Mutating a minibinder against an AraC family transcriptional regulator

The target is an AraC family transcriptional regulator from Eubacteriales, or possibly one domain of it.

Target sequence: MMFKGIGRTFSTENDQQYETIGAFWDELAAKYGRANLQGLGYGWTNRSIEYVIGLIDGEIDGADRTVELPDTGWVTVRGKTADLGKIYEKIYQEGRLSNEIERFTDSGDCEIMYRR

Starting binder sequence: SELLREFRRGLDAIHDAYERGETTSEETRERLLALLREFAGKFPEGDPRRAALERAIRFIESSGKEVPDLLAYLFVIYRYLERQ

Predicted structure:
Amino acid sequence: MMFKGIGRTFSTENDQQYETIGAFWDELAAKYGRANLQGLGYGWTNRSIEYVIGLIDGEIDGADRTVELPDTGWVTVRGKTADLGKIYEKIYQEGRLSNEIERFTDSGDCEIMYRR
Amino acid sequence: SELLREFRRGLDAIHDAYERGETTSEETRERLLALLREFAGKFPEGDPRRAALERAIRFIESSGKEVPDLLAYLFVIYRYLERQ
């Protein structure tokens, strides 16, 4: 499957990516609506992460990155956005991720698809 | 450490009260800031854990994030503190 969107590289120094990816989400959500977008995290290095905001089965204006993703090996977890930190705490207890796809609703729900 | 366990208990209590509808978004935001300020003061100057808590205070004060996103963010801060 193909994920297409606007991609940026984020530093993971001092876990700053949670603030800077958050600002990236705010920028695009203001234009397109958060519930109409998905976020792909991939390509971790010792100091960086790649993050693309876009769509699996579509394309937003100004898309500059396409990421080919495996069709298999995905696990889906649903919950409340307020619980997102606890959701990831459980996920990381079982090991590292190779990919994560985040969705959010306007009603405060989230869906995390991930693969090891 | 005992301090980080106390911080996590405080964070969980604030989170749970919000989820049960016992606190408003405004009340929850203020409780998060109070927790961060309390625990930042328990580490000496120059400690990376104090720096992280102070960074979180500035982020909450300057961001327009809604409380569910702030709660998610603070669990990330907790995990960062654990690794220091």

All structures and changes in binding described here are predictions from a computational model, not experimental observations.

The starting binder is our first template, meaning the best design so far, to which new mutations are added. What happens when it receives Arg8→Gln, Glu19→Arg and Leu71→Ile?

Result: Predicted affinity falls sharply, and the template stays. Binder Arg8, in helix 1, had formed a salt bridge with target Glu89. The binder now sits differently, with Gln8 against target Asn14 and Arg19 against target Asn46, close to the like charge of target Arg47. Ile71, in helix 4, makes no lasting contact. No single mutation can be blamed.

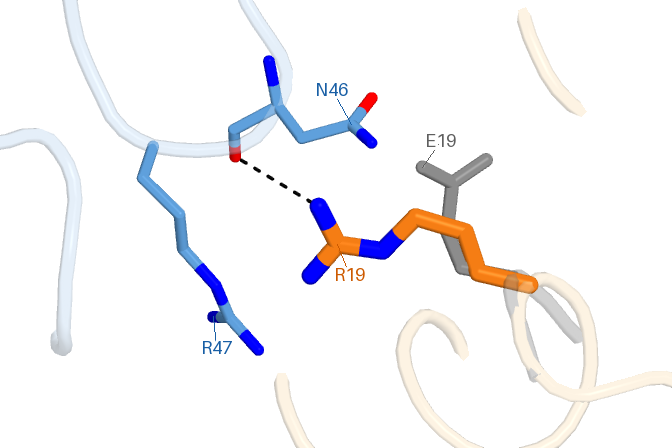
Glu19→Arg near target Asn46 and Arg47, with the old binder laid onto the new pose, the old side chain gray, the new one orange and target residues blue. Throughout, dashed lines are the polar contacts of just the one model drawn; some don't hold up in repeat predictions, and the text doesn't count them.

How does the binder fare with Glu19→Thr and Lys65→Ile?

Result: This design scores far below the template. Thr19 removes a negative charge near target Asp83, which looks sensible. But binder Lys65, in a loop, had hydrogen-bonded to the backbone of target Gly22 and paired with target Asp26. Isoleucine can do neither, a likely source of the loss.

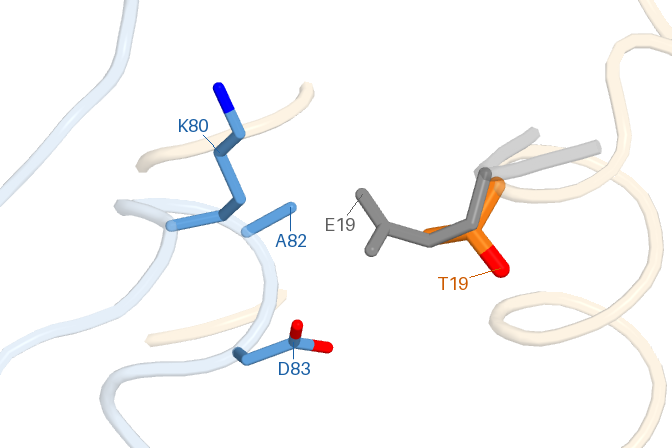
Binder Glu19→Thr beside target Lys80, Ala82 and Asp83.

What if the binder carries Glu19→Gln together with Phe59→Arg?

Result: The pair is expected to hurt greatly. In the template, Phe59 of helix 3 lays its ring against target Glu19, while the binder's own Glu19 lies near target Asp83. The mutant cannot be placed reliably on the target, so its contacts offer no explanation.

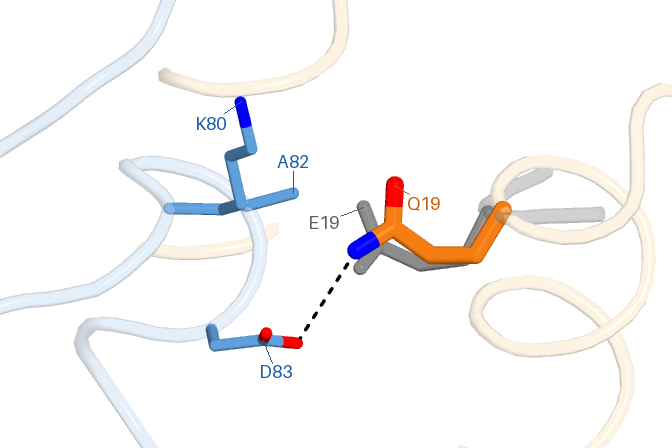
Binder Glu19→Gln with target Lys80, Ala82 and Asp83.

What does Lys65→Gly do by itself?

Result: It is predicted to impair binding severely. With no side chain, Gly65 only grazes target Asp26, and both the salt bridge and the hydrogen bond to target Gly22 disappear. Contacts shift in helix 1 as well, where binder His15 loses its hydrogen bond to target Asp83. This isolated mutation suggests that the loop needs a long, positive side chain to reach the target.

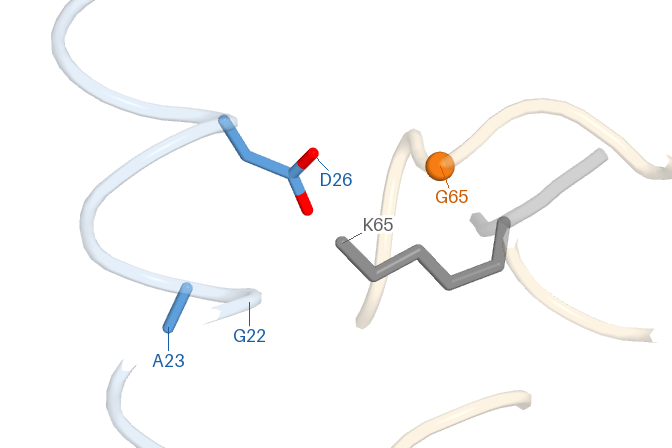
Lys65→Gly next to target Gly22, Ala23 and Asp26.

And Arg8→Asn alone, in helix 1?

Result: The design is far inferior by the score. The salt bridge to target Glu89 is gone, and the binder takes up another position, with Asn8 brushing target Asn14 and Asp15. Both designs lacking Arg8 have moved, so arginine may help favor the original arrangement, though not necessarily through that salt bridge.

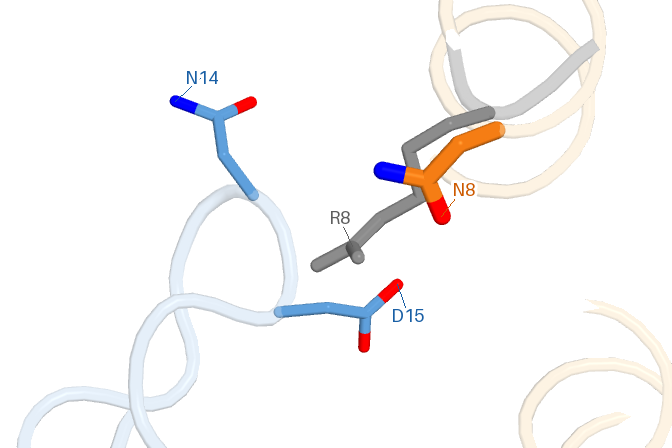
Arg8→Asn near target Asn14 and Asp15, with the old binder laid onto the new pose.

Asp16→Glu lengthens an acidic side chain in helix 1 by one carbon. What follows?

Result: Predicted affinity rises, and this design becomes the template. Asp16 had a salt bridge with target Lys86, yet Glu16 has no stable partner, and binder Arg8 also loses its bridge to target Glu89. In exchange, binder His15, Arg55 and Phe75 gain packing against target Ala82, Glu19 and Glu89, respectively, and binder Glu19 no longer crowds the like charge of target Asp83. The benefit may come from this wider adjustment, since the contacts at position 16 do not explain it.

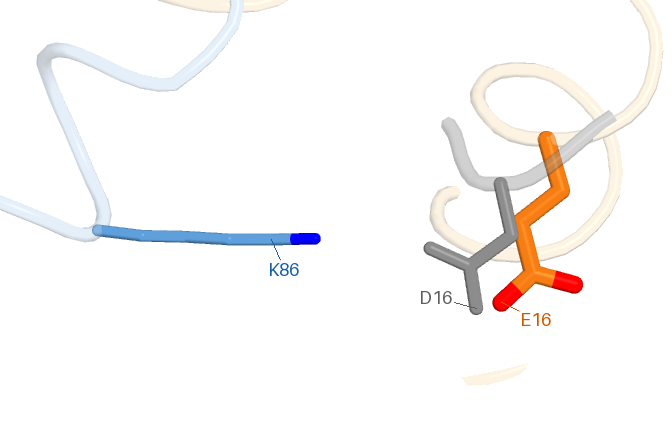
Asp16→Glu shown with target Lys86.

With Glu16 in place, what is the effect of Lys65→Asp and Tyr73→Asp?

Result: The design scores far below the template, and no dependable complex emerges. Binder Lys65 had paired with target Asp26, and Tyr73, in helix 4, had both packed against and hydrogen-bonded to target Glu19. Each mutation would bring a negative charge toward an acidic partner, so repulsion is a plausible cause.

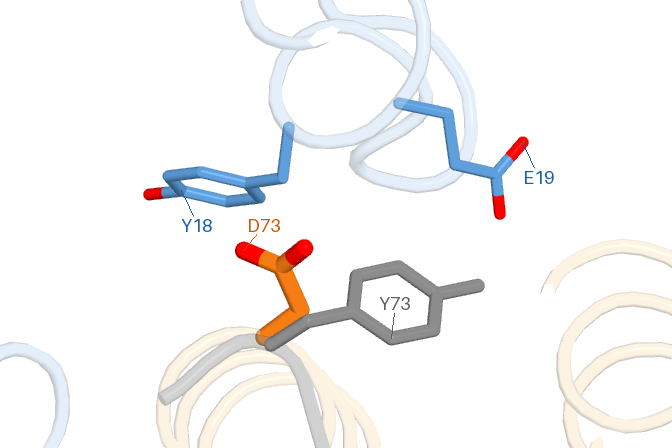
Tyr73→Asp near target Tyr18 and Glu19, with the variant laid onto the template's pose.

How do Leu71→Phe, Val76→Lys and Glu82→Leu, all in helix 4, work together?

Result: Predicted affinity falls steeply. In the template, Leu71 rests on target Ala82, Val76 rests on target Tyr18, and Glu82 lies near the like charge of target Glu89. The mutations remove that charge pairing but put larger side chains at both packing sites. The new binding position is too uncertain to show which change matters.

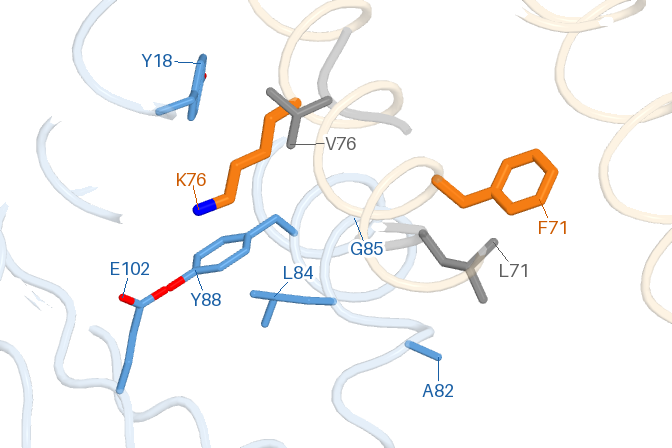
Val76→Lys and Leu71→Phe among target Tyr18, Ala82, Leu84, Gly85 and Tyr88.

What if Val76→Lys comes instead with Arg31→Gln and Lys65→Arg?

Result: This combination is superior by the score, and all three mutations enter the template. Where Val76 packed only against target Tyr18, the longer Lys76 also reaches target Leu84 and Gly85, and binder Tyr73 gains contact with Tyr18 too. Arg65 keeps the positive charge, the hydrogen bond to target Gly22 and the bridge to target Asp26. Position 31, in helix 2, has no regular target contact before or after. The added packing may explain the gain, although no mutation is isolated. Lys76 is evidently acceptable in this company, so a poor combination need not condemn each member.

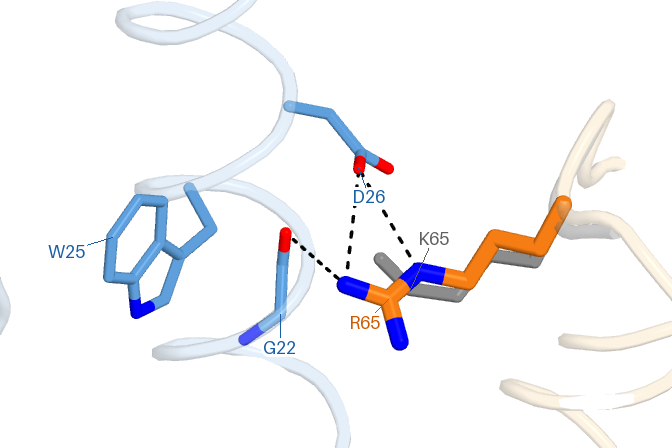
Lys65→Arg beside target Gly22, Trp25 and Asp26.

Where do His15→Ser, Ala52→Arg and Pro68→Glu take the updated template?

Result: They are predicted to impair binding greatly. Arg52, in helix 3, makes contacts that alanine lacked, hydrogen-bonding to the backbone of target Asn14 and Asp15 and pairing with target Glu19. Glu68 lies against target Thr81 as well as Ala82, the proline's partner. However, Ser15 gives up histidine's packing on target Ala82, and binder Phe75 and Lys76 lose contact with target Glu89 and Gly85, respectively. The new polar bonds may not make up for the disturbed packing.

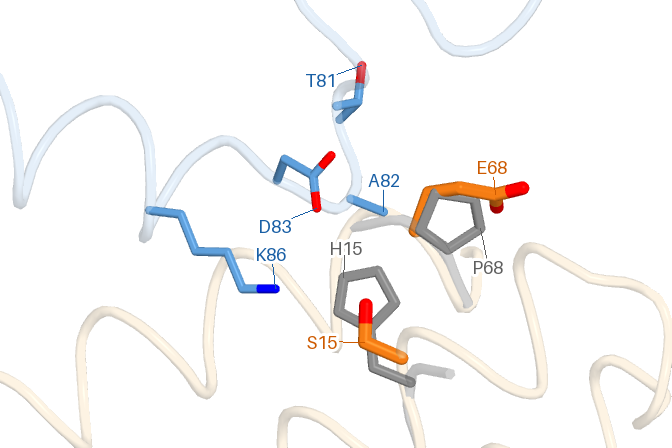
Pro68→Glu and His15→Ser with target Thr81, Ala82, Asp83 and Lys86.

What about the single mutation Tyr78→Arg, in helix 4?

Result: It is expected to hurt considerably. Tyr78 had no consistent contact with the target, whereas Arg78 forms a salt bridge with target Glu89. Meanwhile, binder Asp12 loses its bridge to target Lys86. The exchange may be unfavorable, or tyrosine may support the binder's own fold. Either way, a new salt bridge does not guarantee a better score.

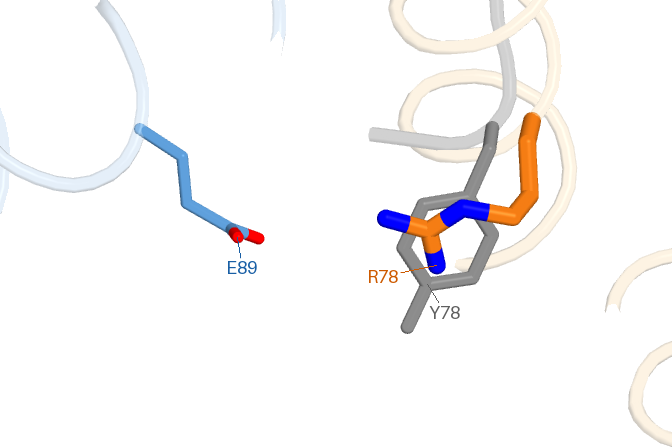
Tyr78→Arg shown with target Glu89.

How does a design with Arg55→Ser, Asp69→Ser and Phe75→Trp compare?

Result: It is far inferior by the score and has no trustworthy placement. Binder Arg55 had bridged to target Glu19, and binder Asp69 to target Arg34, and serine has no charge to sustain either link. Phe75 had covered target Gly85, Lys86 and Glu89, where the bulkier tryptophan might fit poorly. Any of these could contribute.

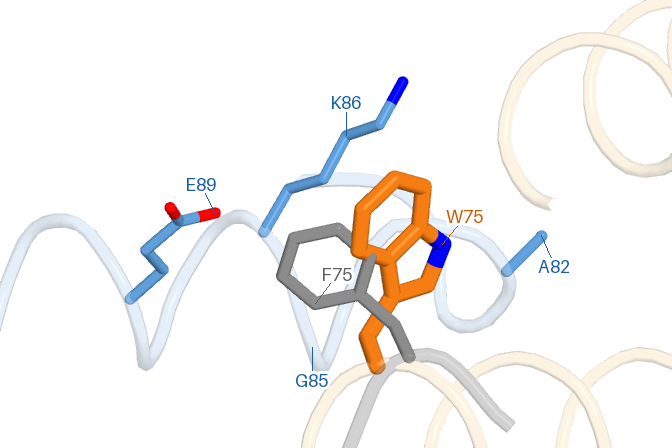
Phe75→Trp near target Ala82, Gly85, Lys86 and Glu89.

What comes of the binder mutations Glu19→Asp and Arg79→Lys, which both preserve charge?

Result: They are predicted to improve binding, and both are carried forward. In helix 4, Arg79 had simply rested against target Glu89, while Lys79 keeps that contact and adds a salt bridge. Binder Glu19 had only skimmed target Ala82, and the shorter Asp19 makes no sustained contact. Lysine may position its charge better, though the credit belongs to the pair.

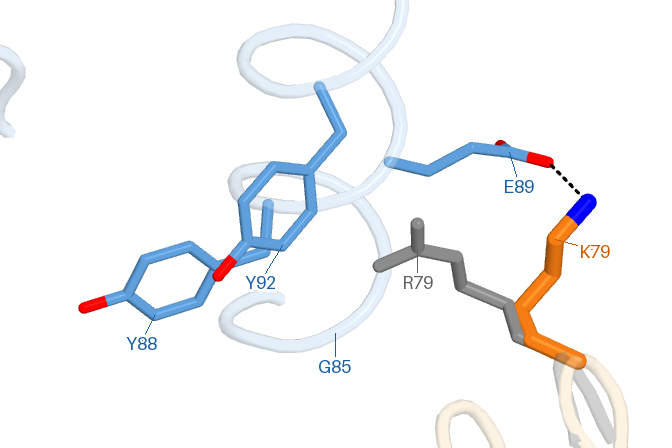
Arg79→Lys among target Gly85, Tyr88, Glu89 and Tyr92.

How does this template respond to Arg65→Asn, Phe75→Met and Lys76→Gln?

Result: Predicted affinity falls a long way, and the binder cannot be positioned with confidence. Asn65 lacks the charge that paired with target Asp26. Met75 replaces a flat ring lying over target Gly85, Lys86 and Glu89, and Gln76 shortens the side chain that spanned target Tyr18 and Gly85. Both the loop and helix 4 may therefore lose their hold.

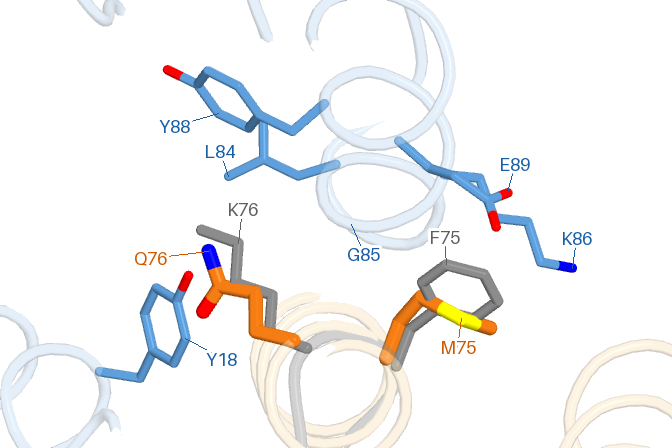
Lys76→Gln and Phe75→Met near target Tyr18, Gly85, Lys86 and Glu89, with the variant laid onto the template's pose.

What does Arg55→Asn do alone, in helix 3?

Result: The design scores far below the template. Arg55 had hydrogen-bonded to the backbone of target Asn14 while packing against and pairing with target Glu19. Asparagine can donate hydrogen bonds, but it is neutral and probably too short to serve both partners. No reliable complex is predicted.

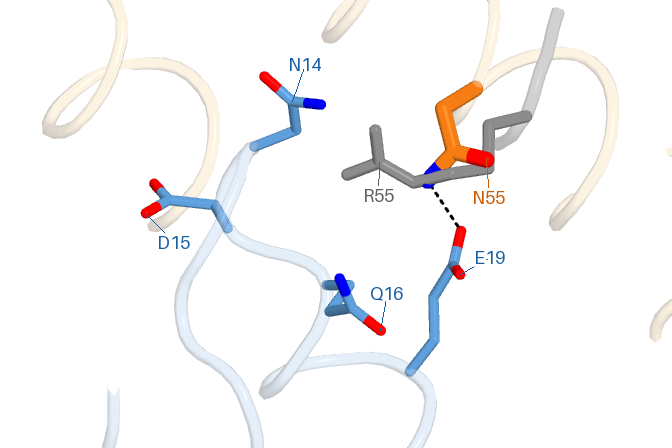
Arg55→Asn beside target Asn14, Asp15, Gln16 and Glu19.

And a hydrophobic residue at that position, Arg55→Val?

Result: This too is expected to hurt badly, again leaving the binding position unresolved. Valine's side chain offers neither a charge nor a hydrogen bond donor. Since polar and hydrophobic replacements both fare poorly in isolation, arginine's reach and charge appear to be what count.

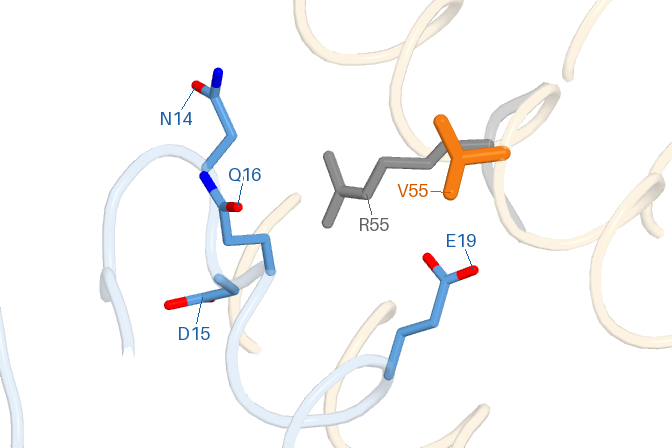
Arg55→Val beside target Asn14, Asp15, Gln16 and Glu19.

What happens with Arg65→Gln and Tyr80→Leu?

Result: The pair is predicted to impair binding strongly, and the template stays. Gln65 only brushes target Gly22 and Asp26, without arginine's salt bridge. Tyr80, in helix 4, had hydrogen-bonded to target Asn14 and packed against Asn14 and Asp15, which Leu80 scarcely reaches. Both losses probably matter, but their shares cannot be separated.

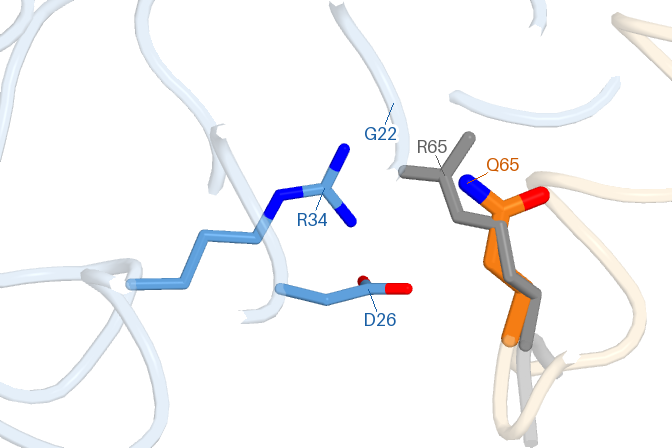
Arg65→Gln with target Gly22, Asp26 and Arg34.

The best design overall carries Asp16→Glu, Glu19→Asp, Arg31→Gln, Lys65→Arg, Val76→Lys and Arg79→Lys. It scores far above the starting binder, and its interface is predicted with confidence.

Final binder sequence: SELLREFRRGLDAIHEAYDRGETTSEETREQLLALLREFAGKFPEGDPRRAALERAIRFIESSGREVPDLLAYLFKIYKYLERQ

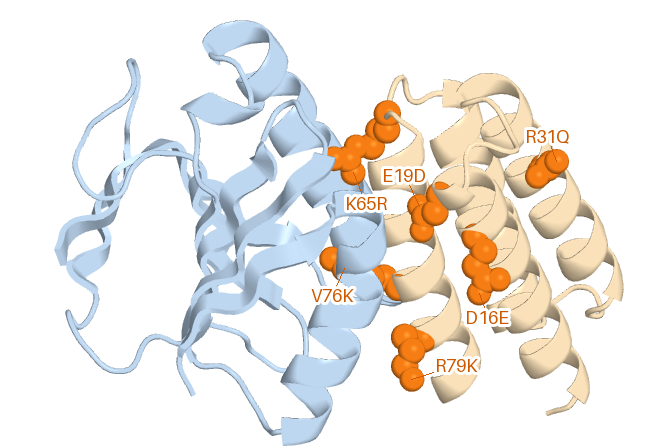
The whole final complex, with the target pale blue, the binder pale orange and side chains that differ from the start as orange spheres.

For this target, the predictions favor long, positive side chains facing its acidic residues. The clearest cases are binder Arg55, reaching target Glu19 and the Asn14 backbone, and Arg or Lys at binder position 65, reaching target Asp26. Binder Lys79 against target Glu89 fits the pattern, on less direct evidence, as does the untested binder Arg83 against target Asp15. Binder Asp12 and Asp69 supply the opposite charge for target Lys86 and Arg34.

The favored packing comes largely from helix 4. Binder Tyr73 meets target Tyr18 and Glu19, Phe75 covers target Gly85 and its neighbors, the long Lys76 spans target Tyr18 and Gly85, and Tyr80 offers a ring and a hydrogen bond to target Asn14. Binder His15 and Phe59 add rings against target Ala82 and Glu19. These positions were mutated only in combinations, so their individual importance is inferred. In helix 1, single mutations favor Glu16 over Asp and Arg8 over Asn, although neither is a direct contact in the final interface.

The predictions argue against short or neutral residues at binder positions 55 and 65, acids facing target Glu19 or Asp26, and new salt bridges that come at the expense of established contacts.